Scientist: The target is a bacterial protein of the polyketide cyclase / dehydrase and lipid transport family: MEIISESAATAIINAPIDSINLSEWLFNLKSHEYQACSKGHIAAGNSISTDGKRMSINVEQVADTLLVQHYIEETGEKDYCKVISNSDSFSPFGRTKLGIIWEIKVEKHTDKNSQFTNIVKVLMTDEFSSLLKTAGILDLTPVKTSMTQNVTAHNQEETPLFAKDIEIKALSGVWKNNN

The starting minibinder is: MKLTDSQKALYPVLKAMKEKGFSNEEILEILYSADPSYVKNARSVYDGKLLSKEELIKEIEKILS

In silico complex, binder last:
């Protein structure tokens, strides 16, 4: 699978790393909390996949594209969470599918704070490739450049706000003794 | 009608998609194609039997009402 966009951003969480649980944060984020983390965040929900894995469902606007993310848990640890989606995308080009990998991690910075990293990779799909061909788009460079700019801007906006939501919850003790 | 935990957790998504102009049929198709568990969750209301497309649309309408 071809990567067509990749972005990463960091922020500091002013809470000890032992107070943080990223997988519990991601899979229990309420829709109104999600909405507060970006102007483009519209709604969030949860489900369980057919094979029993946790799902996080997000509706969001990134530039001119509406996305319905169907994240399924790949790895769910307290300091690292990876989710994968075959997302529905609605843009001026039309409806398509995008492969999206969302990874979040925390690393100890000091005894009192942690570094949060938010990583998004967008992967080509047969559906998106066909959509671009039908539109007469053969050179992917402008598409990749535009997508990377838009995803990077979105990632830079949401990352400190996600970090703040995690910080508030970590300091409340909600994940205390969560092993 | 009592919503399942999965239906309650999905309600904000379904409402947002309706507000964006998706029909109930489009919402069902999007959610089902993403994971058939949406059908399985609706089945818990009907003793585990497979629902028709029309019945699934009605279940979504109940969630959105």
């Amino acid at each position: 699978m071809e990567i067509i966009s990749e972005s990463a951003a960091t922020a500091i969480i002013n809470a000890p790393i032992d107070s943080i649980n990223l997988s519990e944060w991601l899979f229990n984020l309420k829709s109104h909390e999600y909405q507060a983390c970006s102007k483009g965040h519209i709604a969030a929900g949860n489900s369980i996949s057919t094979d029993g894995k946790r799902m996080s469902i997000n509706v969001e606007q990134v530039a001119d594209t509406l996305l319905v993310q169907h994240y399924i848990e790949e790895t769910g640890e307290k300091d690292y969470c990876k989710v994968i989606s075959n997302s529905d995308s609605f843009s001026p080009f039309g409806r398509t599918k995008l492969g999206i990998i969302w990874e979040i991690k925390v690393e100890k910075h000091t005894d009192k704070n942690s570094q949060f990293t938010n990583i998004v990779k967008v992967l080509m799909t047969d559906e998106f490739s066909s959509l671009l061909k039908t539109a007469g788009i053969l050179d992917l460079t402008p598409v990749k450049t535009s997508m990377t700019q838009n995803v990077t801007a979105h990632n830079q906006e949401e990352t400190p706000l996600f970090a703040k939501d995690i910080e508030i919850k970590a300091l409340s003790g909600v994940w205390k003794n969560n092993n | 009608m009592k919503l399942t935990d999965s239906q309650k957790a999905l309600y904000p998504v379904l409402k947002a998609m309706k507000e964006k102009g998706f029909s109930n049929e489009e919402i069902l198709e999007i959610l089902y194609s993403a994971d058939p568990s949406y059908v399985k969750n609706a089945r818990s209301v009907y003793d585990g039997k497979l629902l028709s497309k029309e019945e699934l649309i009605k279940e979504i309408e109940k969630i959105l009402s």

Where do they meet?

Colleague: Mostly on the target's strands. Binder Val13 lies against target Ala44, Ile57 and Val59, while binder Phe22 and Ile30 share target Phe90. Binder Glu29 forms a salt bridge with target Arg95, and binder Asp35 hydrogen-bonds to target Thr50. Every structure and binding outcome here is computed, not measured.

Scientist: What is expected from mutating binder valine 13 to leucine and isoleucine 30 to asparagine?

Colleague: Binding is likely much impaired, so the start remains our baseline. The design has no reliable placement on the target. Leucine may crowd the patch around target Ile57, and polar asparagine may suit target Phe90 poorly, but their effects can't be separated.

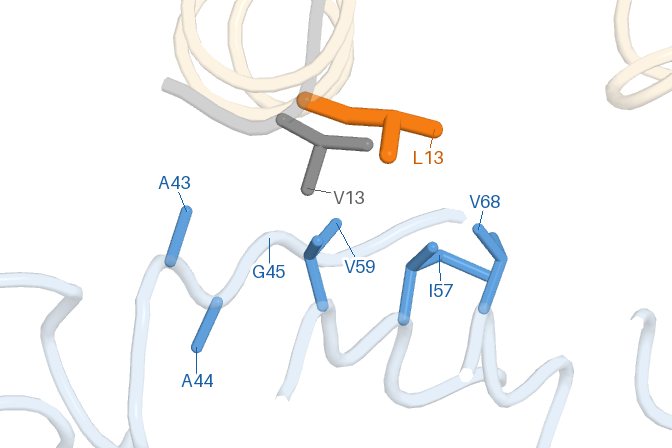
Valine 13 to leucine, overlaid on the earlier pose near target Ala44, Ile57 and Val59, with the old side chain gray, the new orange and target residues blue. In every panel, a dashed line is a polar contact in that particular model; only those that persist from model to model count as bonds in the text.

Scientist: Are methionine 17 to leucine and alanine 34 to glycine likely to reinforce the interaction?

Colleague: Yes, likely reinforced, and both enter the baseline. Binder Leu17 rests on target Val59, which methionine only grazes, while Gly34 gives up packing against target His70. Binder Ser33 gains hydrogen bonds to target Asp88 and Lys97, although binder Ser37 loses its hold on target Ile48 and Ser49. Removing a methyl may let the second helix settle closer, but neither mutation is tested alone.

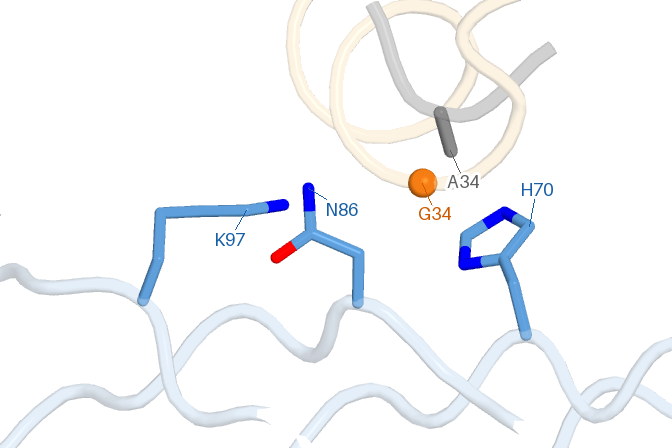
Alanine 34 to glycine, with target His70, Asn86 and Lys97.

Scientist: How does serine 37 to alanine stack up against that baseline?

Colleague: Roughly level in predicted binding, so it isn't kept. A hydrogen bond to target Asp51 gives way to packing on target Thr50, apparently an even trade.

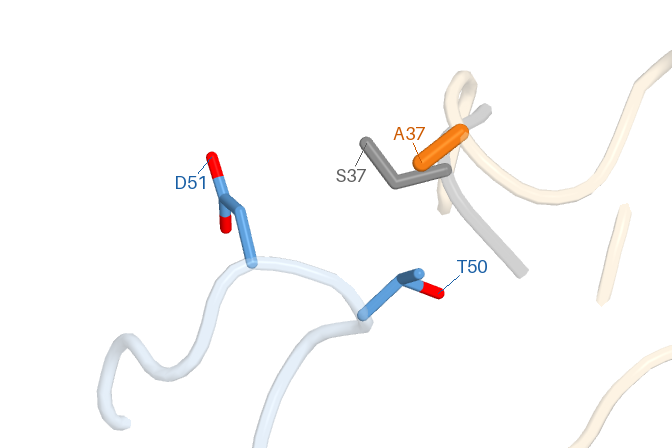
Serine 37 to alanine, with target Thr50 and Asp51.

Scientist: What is the forecast for leucine 17 to methionine, phenylalanine 22 to leucine, leucine 31 to isoleucine and asparagine 41 to alanine?

Colleague: Binding is likely far weaker, and the baseline stands. Binder Leu22 still touches target Phe90 but loses Leu66, whereas the aromatic ring spans both. Binder Met17 shifts from target Val59 to Val68, binder Ile31 has no lasting contact, and binder Ala41 leaves target Thr50. Reduced hydrophobic coverage could contribute, though no single mutation can be blamed.

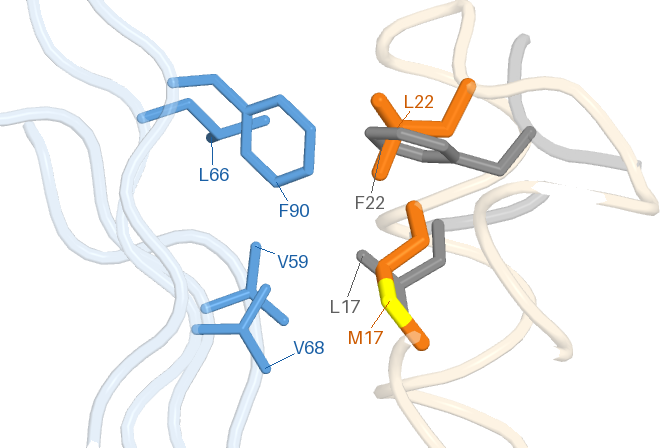
Phenylalanine 22 to leucine and leucine 17 to methionine, with target Val59, Leu66, Val68 and Phe90.

Scientist: Should tyrosine 38 to phenylalanine strengthen the interaction?

Colleague: No, it is likely left as is, and tyrosine stays. Either ring only brushes target Thr50, so the hydroxyl seems to add little in this pose.

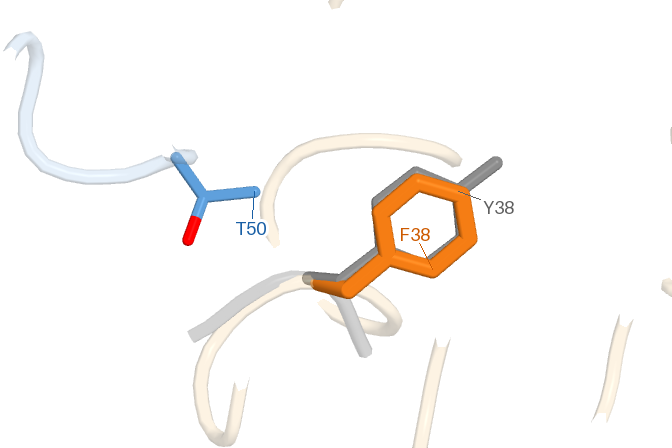
Tyrosine 38 to phenylalanine, with target Thr50.

Scientist: How does a design with leucine 10 to phenylalanine, phenylalanine 22 to leucine, glycine 34 to alanine and aspartate 35 to proline compare?

Colleague: It is predicted far behind and is dropped. Binder Phe10 reaches target Ile57, and binder Ala34 meets target His70. Binder Pro35 sits against target Met55, His70 and Ile72, but cannot reproduce aspartate's hydrogen bonds to target Thr50. Binder Leu22 hardly reaches target Phe90. The new packing seemingly fails to repay those losses.

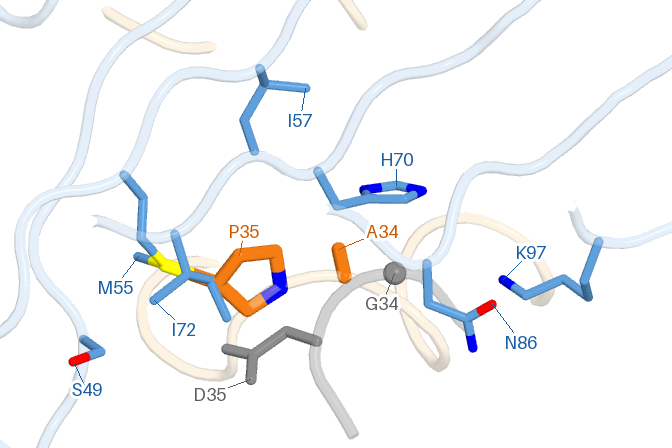
Aspartate 35 to proline and glycine 34 to alanine, with target Met55, His70 and Ile72.

Scientist: What should we expect from aspartate 35 to tyrosine with asparagine 41 to tyrosine?

Colleague: Likely comparable binding, so neither is adopted. Binder Tyr35 exchanges the hydrogen bonds to target Thr50 for contact with target Met55 and Ile72, while binder Tyr41 merely skims target Ser47. The broad ring at 35 may offset the lost bonds in this combination.

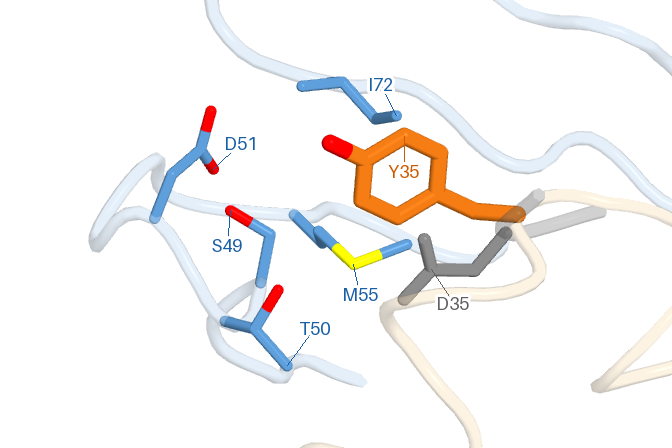
Aspartate 35 to tyrosine, with target Ser49, Thr50, Met55 and Ile72.

Scientist: Would proline 12 to glutamate, serine 37 to alanine, tyrosine 38 to phenylalanine and serine 44 to glycine reinforce binding?

Colleague: Yes, it is predicted to strengthen, and all four join the baseline. Binder Phe38 now lies on target Ser47 and Ile57, binder Ala37 meets target Ser49 and Thr50, and binder Asn41 hydrogen-bonds to target Ser47. Binder Glu12 keeps proline's contact with target Ser31, position 44 stays off the interface, and binder Leu17 loses target Val59.

The third helix appears to seat differently. Since the mutations at 37 and 38 each change little alone, the gain may need them together, or may involve the other two.

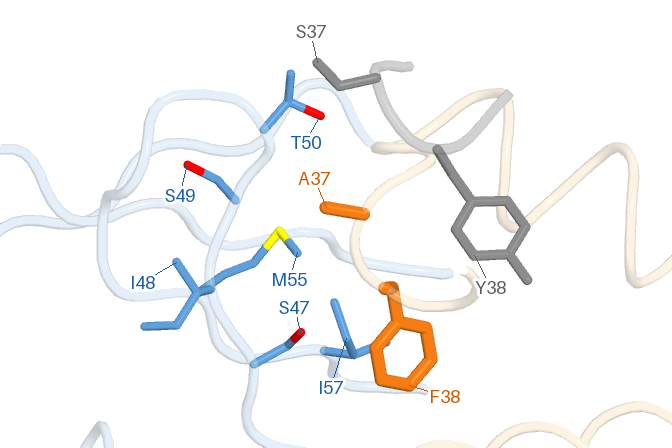
Serine 37 to alanine and tyrosine 38 to phenylalanine, with the old binder overlaid on the new pose near target Ser47, Ser49, Thr50 and Ile57.

Scientist: Where does valine 39 to methionine stand against this baseline?

Colleague: Behind it in the predictions, so valine stays. Neither side chain holds a target contact. Elsewhere, the binder's first helix gains some packing, while binder Asp35 loses target Met55 and binder Ala37 loses target Ser49. That suggests an indirect shift in seating.

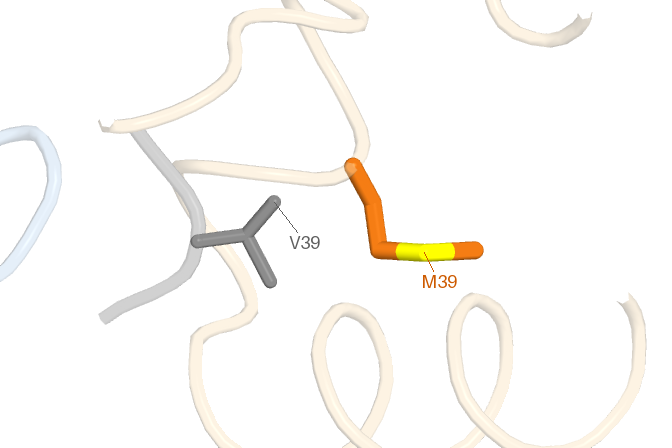
Valine 39 to methionine, with the old binder overlaid on the new pose and no target residue close enough to draw.

Scientist: What is the expected result of isoleucine 30 to phenylalanine and leucine 31 to tyrosine?

Colleague: Likely severely impaired binding, and both are discarded. Binder Phe30 reaches target Arg95 but loses target Val68. At binder position 31, the backbone hydrogen bond to target His70 disappears. Two aromatic rings may be too bulky for the second helix to lie closely against the strands.

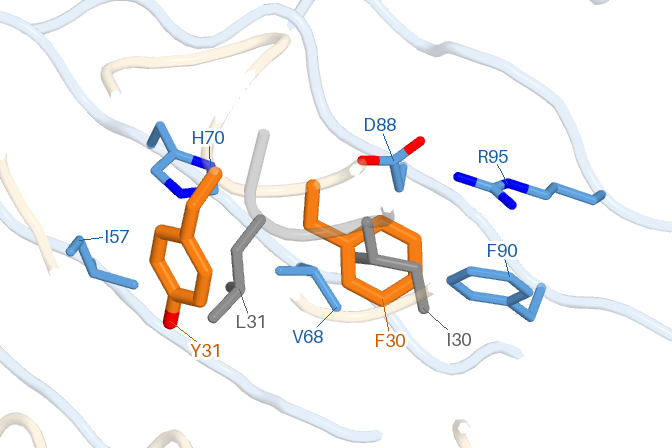
Isoleucine 30 to phenylalanine and leucine 31 to tyrosine, with target Val68, His70, Phe90 and Arg95.

Scientist: Is serine 33 to histidine likely to reinforce the interaction?

Colleague: No, it likely undermines it, so serine remains. Its small hydroxyl hydrogen-bonds to target Lys97, whereas histidine finds no stable partner, perhaps because the ring cannot match that geometry.

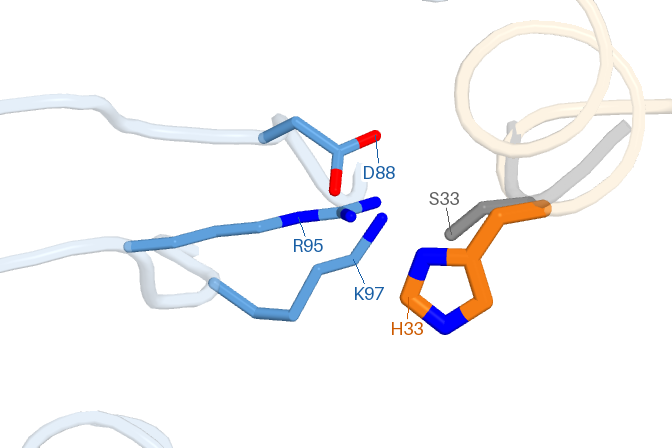
Serine 33 to histidine, with target Asp88, Arg95 and Lys97.

Scientist: How does arginine 43 to leucine measure up?

Colleague: It is predicted ahead and becomes the baseline. Neither residue contacts the target consistently, yet hydrogen bonds appear from binder Lys20 to target Gln61 and from binder Ser33 to target Asp88. The effect is presumably indirect, and the contacts don't reveal how it arises.

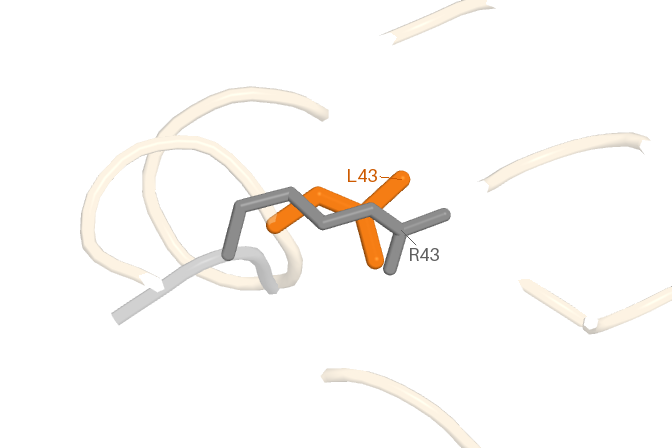
Arginine 43 to leucine, with no target residue near enough to show.

Scientist: What is the outlook for tyrosine 46 to proline?

Colleague: Likely comparable binding, and the baseline is unchanged. This binder loop position doesn't engage the target with either residue, which may explain the tolerance.

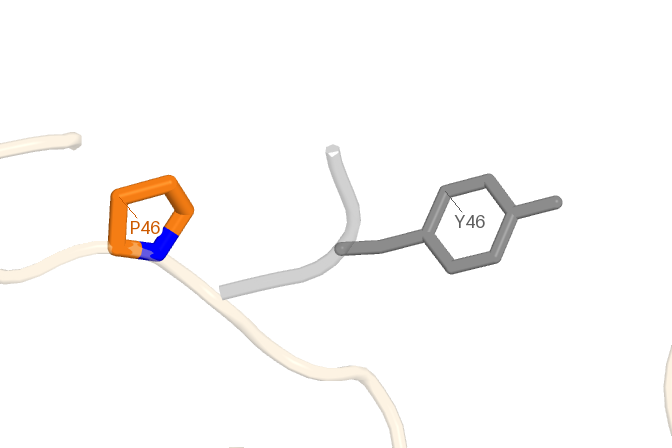
Tyrosine 46 to proline, with the old binder overlaid on the new pose and no target residue within drawing range.

Scientist: Would aspartate 35 to tyrosine, now by itself, strengthen the interaction?

Colleague: No, it likely weakens it greatly, so aspartate stays. Tyrosine keeps contact with target Ser49 and Met55 but forfeits the hydrogen bonds to target Thr50. Unlike in the earlier paired design, it doesn't settle against target Ile72, so the loss may go uncompensated. Both the baseline and binder residue 41 differ between those designs, and either could matter.

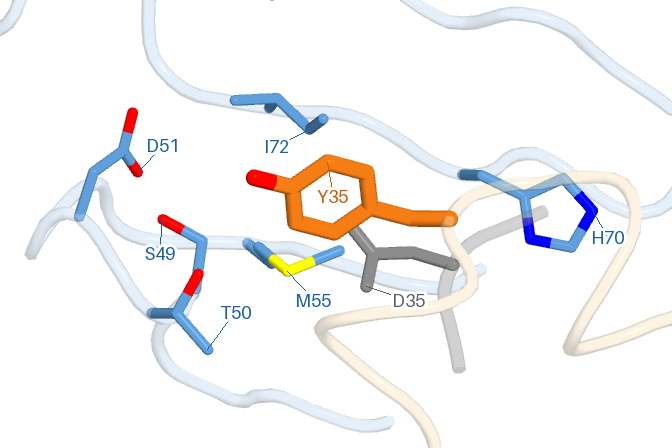
Aspartate 35 to tyrosine, with target Ser49, Thr50, Met55, His70 and Ile72.

Scientist: How do leucine 28 to lysine, glutamate 29 to serine, isoleucine 30 to valine and phenylalanine 38 to tyrosine fare together?

Colleague: Far behind in predicted binding, and none is kept. Binder Ser29 replaces the salt bridge to target Arg95 with a hydrogen bond, and the shorter binder Val30 loses target Asp88. Binder Tyr38 preserves the ring's contacts, and position 28 remains uninvolved. Lost charge pairing and thinner packing are plausible causes, though neither is isolated.

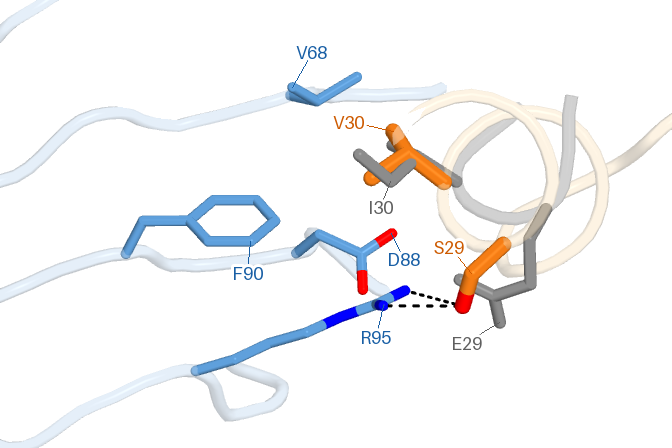
Isoleucine 30 to valine and glutamate 29 to serine, with target Val68, Asp88, Phe90 and Arg95.

Scientist: What is predicted for tyrosine 32 to glutamine with tyrosine 46 to proline?

Colleague: Binding is likely similar, so the baseline holds. Neither position has a persistent target contact before or after, suggesting these rings contribute little to the interface.

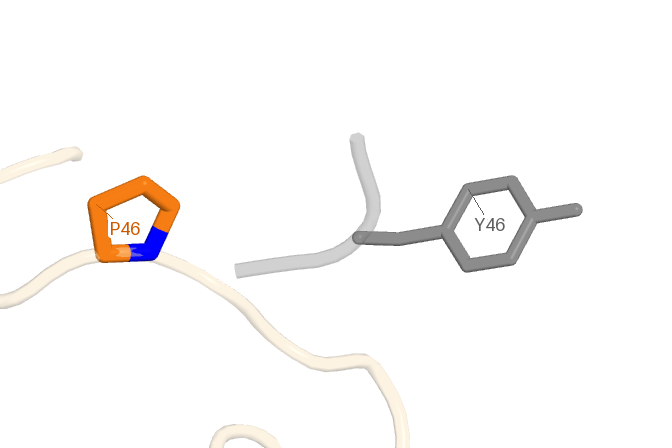
Tyrosine 46 to proline, with the old binder superimposed on the new pose and no target residue close enough to appear.

Scientist: Should aspartate 35 to glutamate reinforce the interaction?

Colleague: No, it likely leaves it about the same, and aspartate is retained. The longer acid still hydrogen-bonds to target Thr50, losing the bond to its backbone but adding contact with target His70. Keeping a carboxylate seems to preserve much of the role.

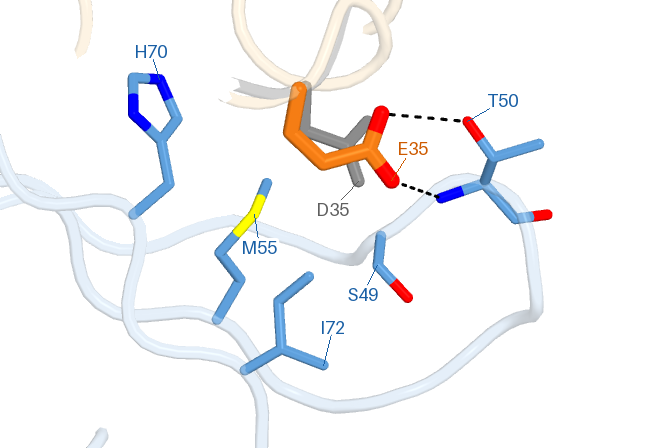
Aspartate 35 to glutamate, with target Ser49, Thr50, Met55 and His70.

Scientist: Which design comes out best overall?

Colleague: The baseline completed by arginine 43 to leucine, which also carries Glu12, Leu17, Gly34, Ala37, Phe38 and Gly44. Its modelled interface is confident, and its predicted binding is far better than the start's.

Its sequence is: MKLTDSQKALYEVLKALKEKGFSNEEILEILYSGDPAFVKNALGVYDGKLLSKEELIKEIEKILS

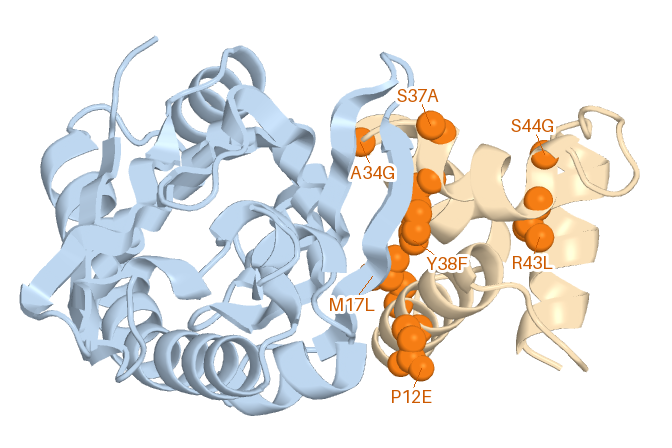
The whole final complex, with the target pale blue, the binder pale orange and side chains that differ from the start as orange spheres.

Scientist: So what does this target want from a binder?

Colleague: The predictions favor closely fitted hydrophobic side chains: binder Val13 on target Ile57 and Val59, binder Phe22 across target Leu66 and Phe90, binder Ile30 against target Val68 and Phe90, and binder Phe38 on target Ser47 and Ile57. Small residues at binder positions 34 and 37 accompany that fit. These preferences mostly come from combined mutations, so each is tentative.

Around that packing, they favor an acid at binder 29 for target Arg95, serine at binder 33 for target Asp88 and Lys97, and either acid at binder 35 for target Thr50.

In the binder, they discourage paired aromatics at 30 and 31, histidine at 33, and combinations that shrink 22 or 30, while tyrosine at 35 is risky and depends on context. Positions off the interface count too: the predictions prefer leucine to arginine at 43, and valine to methionine at 39.